Mutating a nanobody against a streptococcal EndoU protein

The target is a bacterial EndoU nuclease domain-containing protein from Streptococcus, or possibly one domain of it: MNEVTNNYSLSSRALEHVFLGEISRAGSPKGYHCNRNLGDENAEVLPDTKAIISGNIFEYMVRSKNTHILKESNRGYSTFFPETWSRQQVLDMIEHSCRLVDPTSGVYICNNILVKIVERNGNIITFYPVRE

The starting binder is a nanobody of 113 residues: EVQLVESGGGVVQPGGSLRLSCVASRIISSSNPMAWYRQTPGNQRDWLATIVSRGRTIYADSVKGRFTVSRDNAKNTVYLQMNSLRPEDTALYYCRDQRNGYWGQGTLVTVSS

Modelled complex:
């Protein structure tokens, strides 16, 4: 039984935030946690900033695709699901394969990786992989 | 309770196109994200595309560039335009109200010569 979708609805913000990145009013990117480079993204990684978080989980600095304004939060970094995973694989994992591990921090284990799931008013607003 | 009714499925040759429709039985807020999924026998339902409150669209890797999701709020309808269809697109196609979790009953698309 998947504890995430039994308790929370997946919001439109979460899909945009994770798969495309959001652009703030100031023009800086927020989110972006699944780097597929399909052409519809608002954000992009800076490849030379790649760092290992755990196993096949990486972080990169992120910038706006159009303006090159850097992400302001988290030292400019986002954490990324494995680079070989499609958007569908990520969403399938969230919808079917997560179990709550730490209710205080909202961390789940999903297909053997730790995922932070942020909810507001019963809606998932973002999710991203985290360090063990 | 809202019922979602998909239509537009049928048999089509490879390379062809179909437009699926999903009509809601009651007015759905334009802020509700609406999605399309498909399912082949023996497999989980696969997410394909979502249209969100401001008309922004998000696609799965496998259909980006071939499928287009859109909505007509005046008609309370969501569409999936499917182009360049292939035999592997054969599936039962579902509409979903992602905010409230409602599913339609599905419409069958068969791609074969």
């Amino acid at each position: 039984m998947n504890e995430v979708t039994n308790n929370y609805s997946l919001s439109s913000r979460a899909l945009e935030h994770v798969f495309l990145g959001e652009i703030s009013r100031a023009g800086s990117p927020k989110g972006y946690h699944c780097n597929r480079n399909l052409g519809d993204e608002n954000a992009e990684v800076l490849p030379d900033t790649k760092a290992i978080i755990s196993g096949n989980i990486f972080e990169y600095m992120v910038r706006s695709k159009n303006t090159h304004i850097l992400k302001e939060s988290n030292r400019g970094y986002s954490t990324f699901f494995p680079e070989t995973w499609s958007r569908q694989q990520v969403l399938d994992m969230i919808e079917h394969s997560c179990r709550l591990v730490d209710p205080t921090s909202g961390v789940y284990i999903c297909n053997n990786i730790l995922v932070k799931i942020v909810e507001r008013n019963g809606n998932i607003i973002t999710f991203y992989p985290v360090r063990e | 309770e809202v019922q979602l009714v998909e239509s537009g499925g049928g048999v089509v040759q490879p390379g062809g196109s179909l437009r699926l429709s999903c009509v809601a039985s009651r007015i759905i807020s334009s802020s509700n994200p609406m999605a399309w999924y498909r399912q082949t026998p023996g497999n989980q339902r696969d997410w394909l595309a979502t249209i969100v409150s401001r008309g922004r669209t998000i696609y799965a890797d496998s259909v980006k560039g071939r499928f287009t999701v859109s909505r007509d709020n005046a008609k309370n309808t969501v569409y999936l335009q499917m182009n360049s269809l292939r035999p592997e697109d054969t599936a039962l196609y579902y509409c979903r109200d992602q905010r409230n979790g409602y599913w339609g009953q599905g419409t069958l698309v068969t791609v074969s010569s």

Residues are numbered sequentially along each chain, without an antibody numbering scheme. The site is largely helical. On the target, S12 and E16 border a hydrophobic patch of L15, F19 and L20, another helical stretch supplies R87, Q88, L91 and E95, and a loop presents R36, L38, D40 and N42. The binder lays I58 and W47 on the hydrophobic surface, while its D61 and R96 form salt bridges with target R36 and E95, respectively.

Every structure here, and every verdict on whether binding rises, falls or holds, is computed rather than measured. Each round mutates the working design, meaning the best so far, and is compared with it.

Round 1 combines P33Q in CDR1 with S53T in CDR2. P33 rests against target S12, while S53 has no lasting contact. Judged against the starting design, the variant's predicted hold on the target is looser. No reliable bound arrangement emerges. Losing proline's rigidity may unsettle the loop, but the two mutations cannot be separated, and neither is kept.

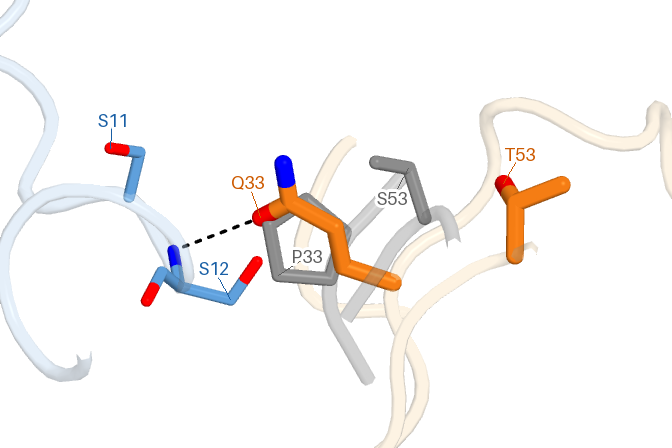
P33Q and S53T beside target S11 and S12, with old side chains in gray, new ones in orange and target residues in blue. In every panel, a dashed line is a polar contact in that particular model; only those that persist from model to model count as bonds in the text.

Round 2 makes the single mutation S53V at that uncommitted serine. It leaves the modelled hold about as it was. Valine finds no steady partner either, which suggests that this side chain contributes little. The serine stays.

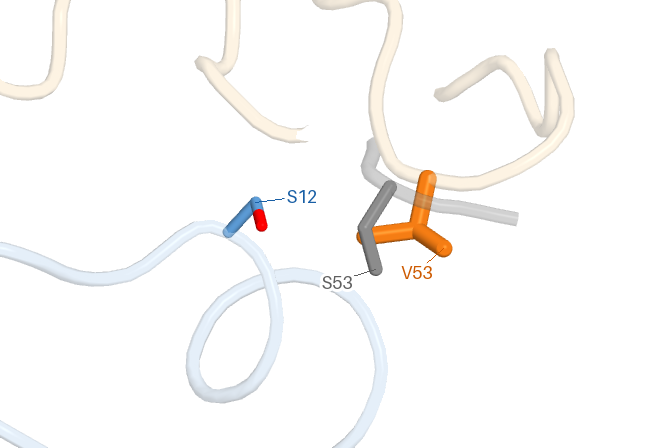
S53V near target S12.

Round 3 tries R56F in CDR2, where arginine lies against target E16 and L20 and hydrogen-bonds to N42. The computed call is that binding is down. The variant cannot be placed with confidence and is dropped. A rigid, nonpolar ring is probably a poor substitute for a flexible, positive side chain beside an acidic residue.

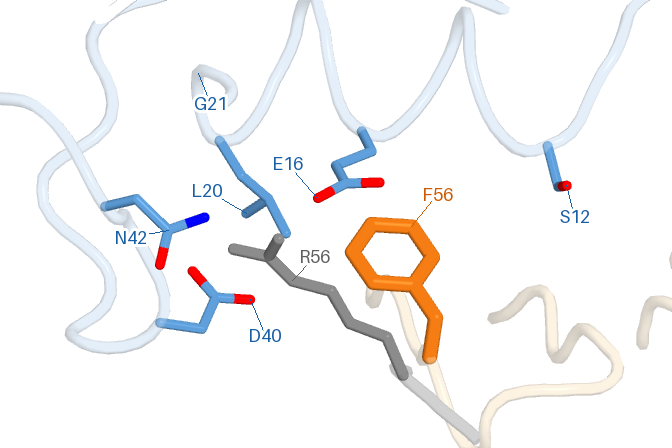
R56F with target S12, E16, L20, D40 and N42.

Round 4 introduces Q98F in CDR3, where glutamine only grazes target L10, L15 and E95. With this mutation, the complex is predicted to form far more readily. The ring settles against target L10, S11, S12 and L15, while binder T50 loses touch with L15. Covering nonpolar surface is the likely benefit in this setting. Q98F enters the working design.

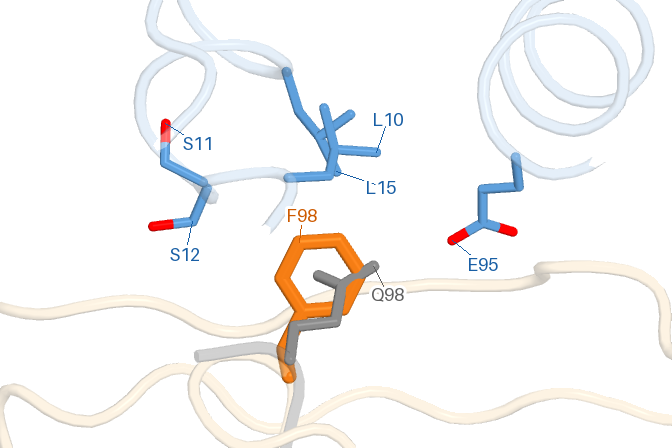
Q98F with target L10, S11, S12, L15 and E95.

Round 5 pairs R56N with Y59H, both in CDR2. R56 now forms a salt bridge with target E16, and Y59 bonds through its backbone to target R87. Against the working design, the variant's expected hold is looser. H59 keeps the backbone bond, but N56 scarcely reaches E16. The lost charge pair is a plausible cause, though neither mutation is tested alone. Both are discarded.

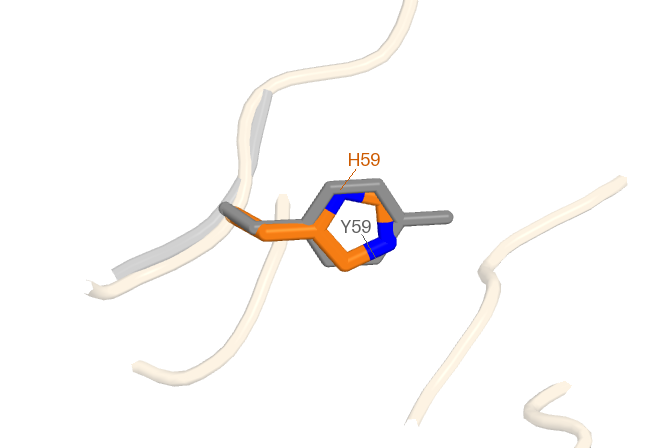
Y59H, with no target residue near enough to be drawn.

Round 6 tests Y59R, replacing the tyrosine whose backbone bonds to target R87. It leaves the predicted hold essentially unchanged. R59 keeps that bond and adds hydrogen bonds to target D40 and the backbone of L38. Binder S31 gains a bond to target S12, and binder V52 reaches L15 and E16, but framework residues Y37, Q44 and D46 lose contacts. Gains and losses may cancel, and the working design keeps its tyrosine.

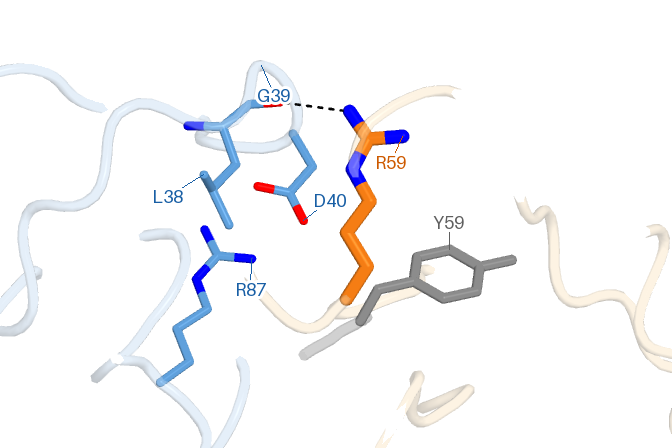
Y59R with target L38, G39, D40 and R87.

Round 7 makes R96F in CDR3, replacing the salt-bridge partner of target E95. Here the prediction is that binding is sharply down. No trustworthy complex is found. Phenylalanine cannot pair with a carboxylate, so the bridge appears to be an important anchor. R96 remains.

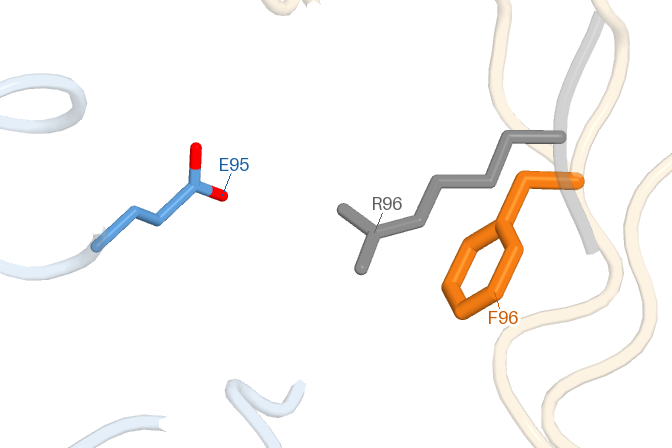
R96F beside target E95.

Round 8 combines V52L and Y59R in CDR2. V52 touches only target S12, and Y59 has its backbone bond to target R87. With both mutations, the complex is expected to form more readily. L52 spans target S12, L15 and E16, while R59 forms a salt bridge with target D40 and bonds to the L38 backbone. The backbones of binder S31 and S53 now bond to target S12, and the same framework contacts are lost as in round 6. Since Y59R alone made little difference, the gain probably comes from leucine's longer reach, by itself or together with the arginine. Both are carried forward.

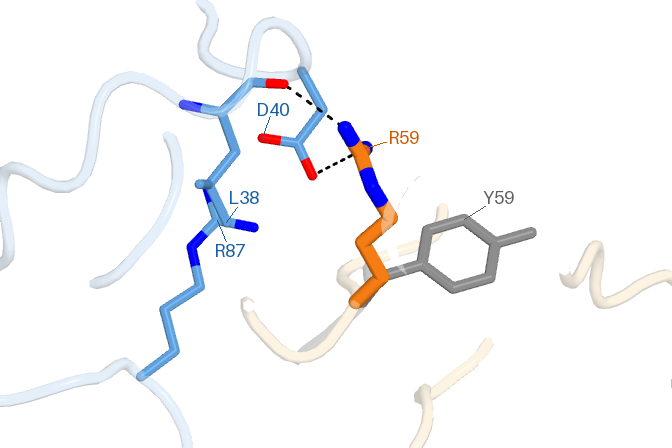
Y59R with target L38, D40 and R87.

Round 9 tries R99Q in CDR3, where arginine hydrogen-bonds to target N123. Compared with the working design, the modelled hold is looser. Q99 keeps that bond and adds a backbone bond to target S9. Elsewhere, binder R54 gains a salt bridge with target E16, and binder R56 leaves target L20. These contacts do not readily explain the decline. R99 is retained.

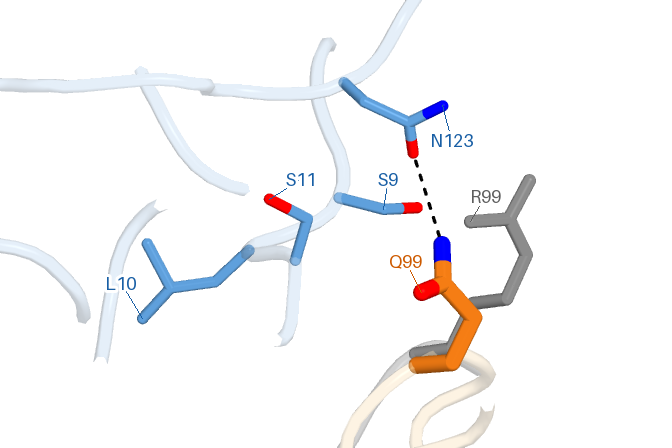
R99Q with target S9, L10, S11 and N123.

Round 10 introduces L52F, where leucine sits against target S12, L15 and E16. It leaves the predicted hold much looser. The model gives no dependable placement, and a reasonable inference is that the ring is too bulky or rigid for this spot on the helix. Leucine stays.

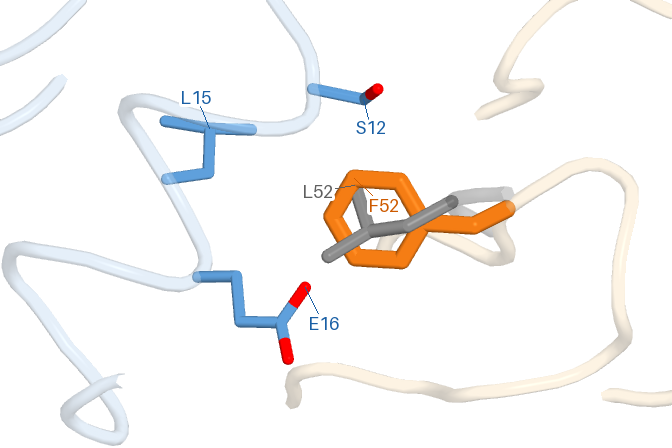
L52F with target S12, L15 and E16.

Round 11 makes F98Q, restoring the original residue. The phenylalanine at this stage contacts target L10, L15, L91 and E95. The computed call is that binding is up. Glutamine only brushes those residues. Binder P33 gains contact with target S11, while binder D46 loses its bond to target Q88 and binder R56 its contact with target L20. The contacts offer no clear explanation, but the mutations at 52 and 59 may have shifted the fit so that the ring no longer helps. A residue's value can depend on the rest of the design. Q98 returns to the working design.

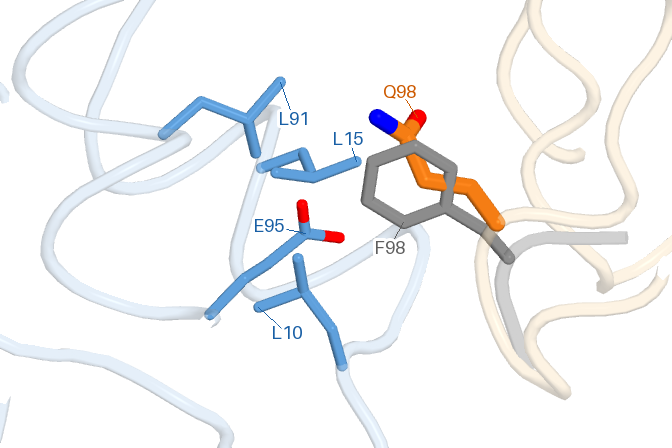
F98Q with target L10, L15, L91 and E95.

Round 12 tests R59M. In the current model, R59 shows only its backbone bond to target R87. After this mutation, the complex is predicted to form far less readily. M59 keeps the bond, so the local contacts do not account for the drop. Farther away, binder S31 and P33 lose contacts with target S11, S12 and L15, binder Y37 and Q44 regain theirs, and binder D46 nears the like-charged target D92. The binder may have settled into a less favorable position. R59 is kept.

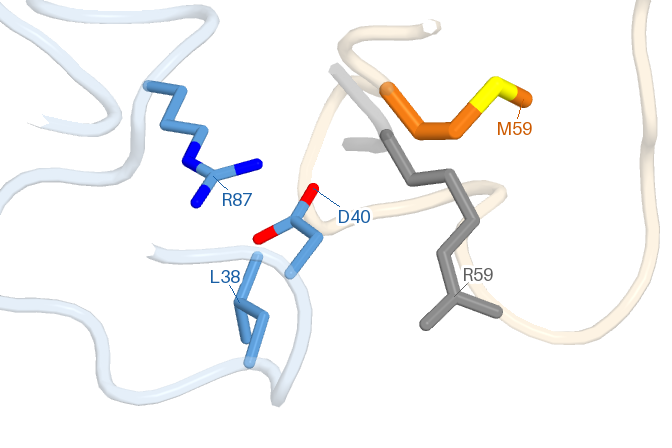
R59M with target L38, D40 and R87.

Round 13 tries Q98I, where glutamine lightly touches target L10, L15, L91 and E95. Judged against the working design, the variant's computed hold is much looser. Isoleucine contacts only L10. Its branching close to the backbone may suit this loop poorly, and hydrophobicity alone is evidently not enough. Glutamine stays.

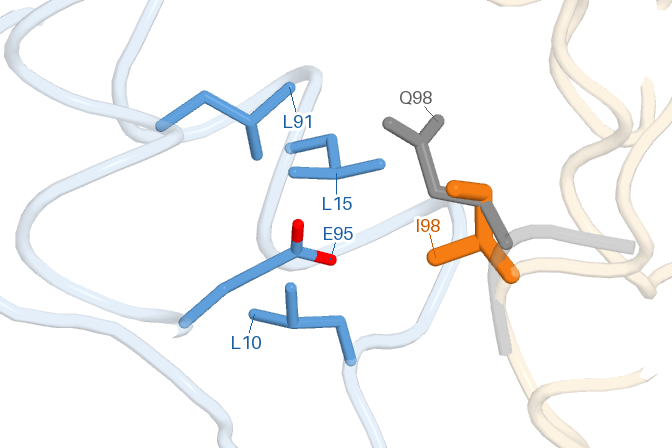
Q98I with target L10, L15, L91 and E95.

Round 14 makes L52I, exchanging the leucine on target S12, L15 and E16 for its isomer. This leaves the expected hold about where it was. Isoleucine meets the same residues, suggesting that either aliphatic shape fits at this size. The working design keeps leucine.

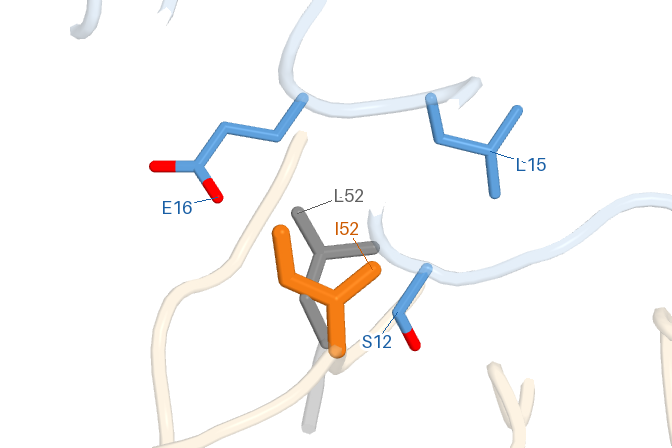
L52I with target S12, L15 and E16.

Round 15 introduces S31F in CDR1, where serine bonds through its backbone to target S12. The prediction is that binding is flat. F31 makes the same bond, and binder R56 regains contact with target L20. A backbone interaction probably depends little on the side chain attached. The mutation is not adopted.

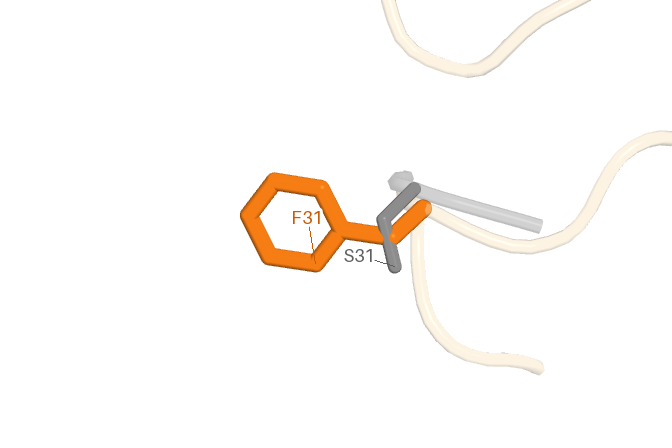
S31F, with no target residue close enough to be shown.

The best design overall comes from round 11. It differs from the start only by V52L and Y59R, and is predicted to bind far better, with a confidently modelled interface. Its sequence is: EVQLVESGGGVVQPGGSLRLSCVASRIISSSNPMAWYRQTPGNQRDWLATILSRGRTIRADSVKGRFTVSRDNAKNTVYLQMNSLRPEDTALYYCRDQRNGYWGQGTLVTVSS

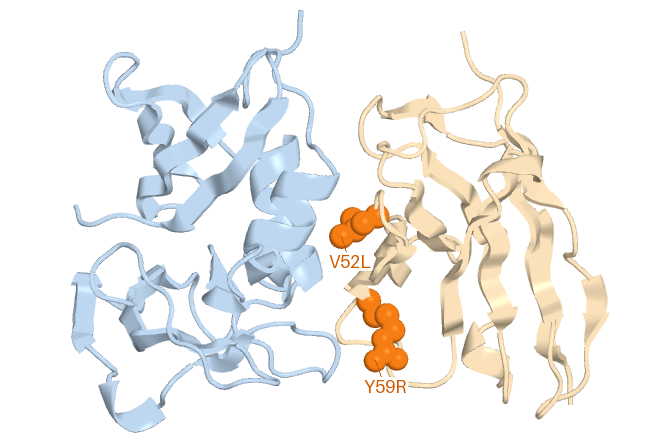
The final complex, with the target in pale blue, the binder in pale orange and the side chains that differ from the start as orange spheres.

For this target, the predictions favor a hydrophobic center flanked by charged anchors. Binder P33, L52 and I58 cover the target helix around S12, L15 and F19, and binder W47 lies on target R87, Q88 and L91. Position 52 does best with leucine or isoleucine. At the edges, binder R96 pairs with target E95, and binder D61, which was never varied, pairs with target R36. Arginine is also favored over the replacements tried at 56 and 99, and over methionine at 59 when L52 is present.

Binder positions 31 and 53 bond through their backbones and tolerate the single mutations tried. Position 98 depends on context, with phenylalanine preferred in the starting design and glutamine once L52 and R59 are in place. The predictions argue against phenylalanine at 52, 56 or 96, methionine at 59, isoleucine at 98 and glutamine at 99.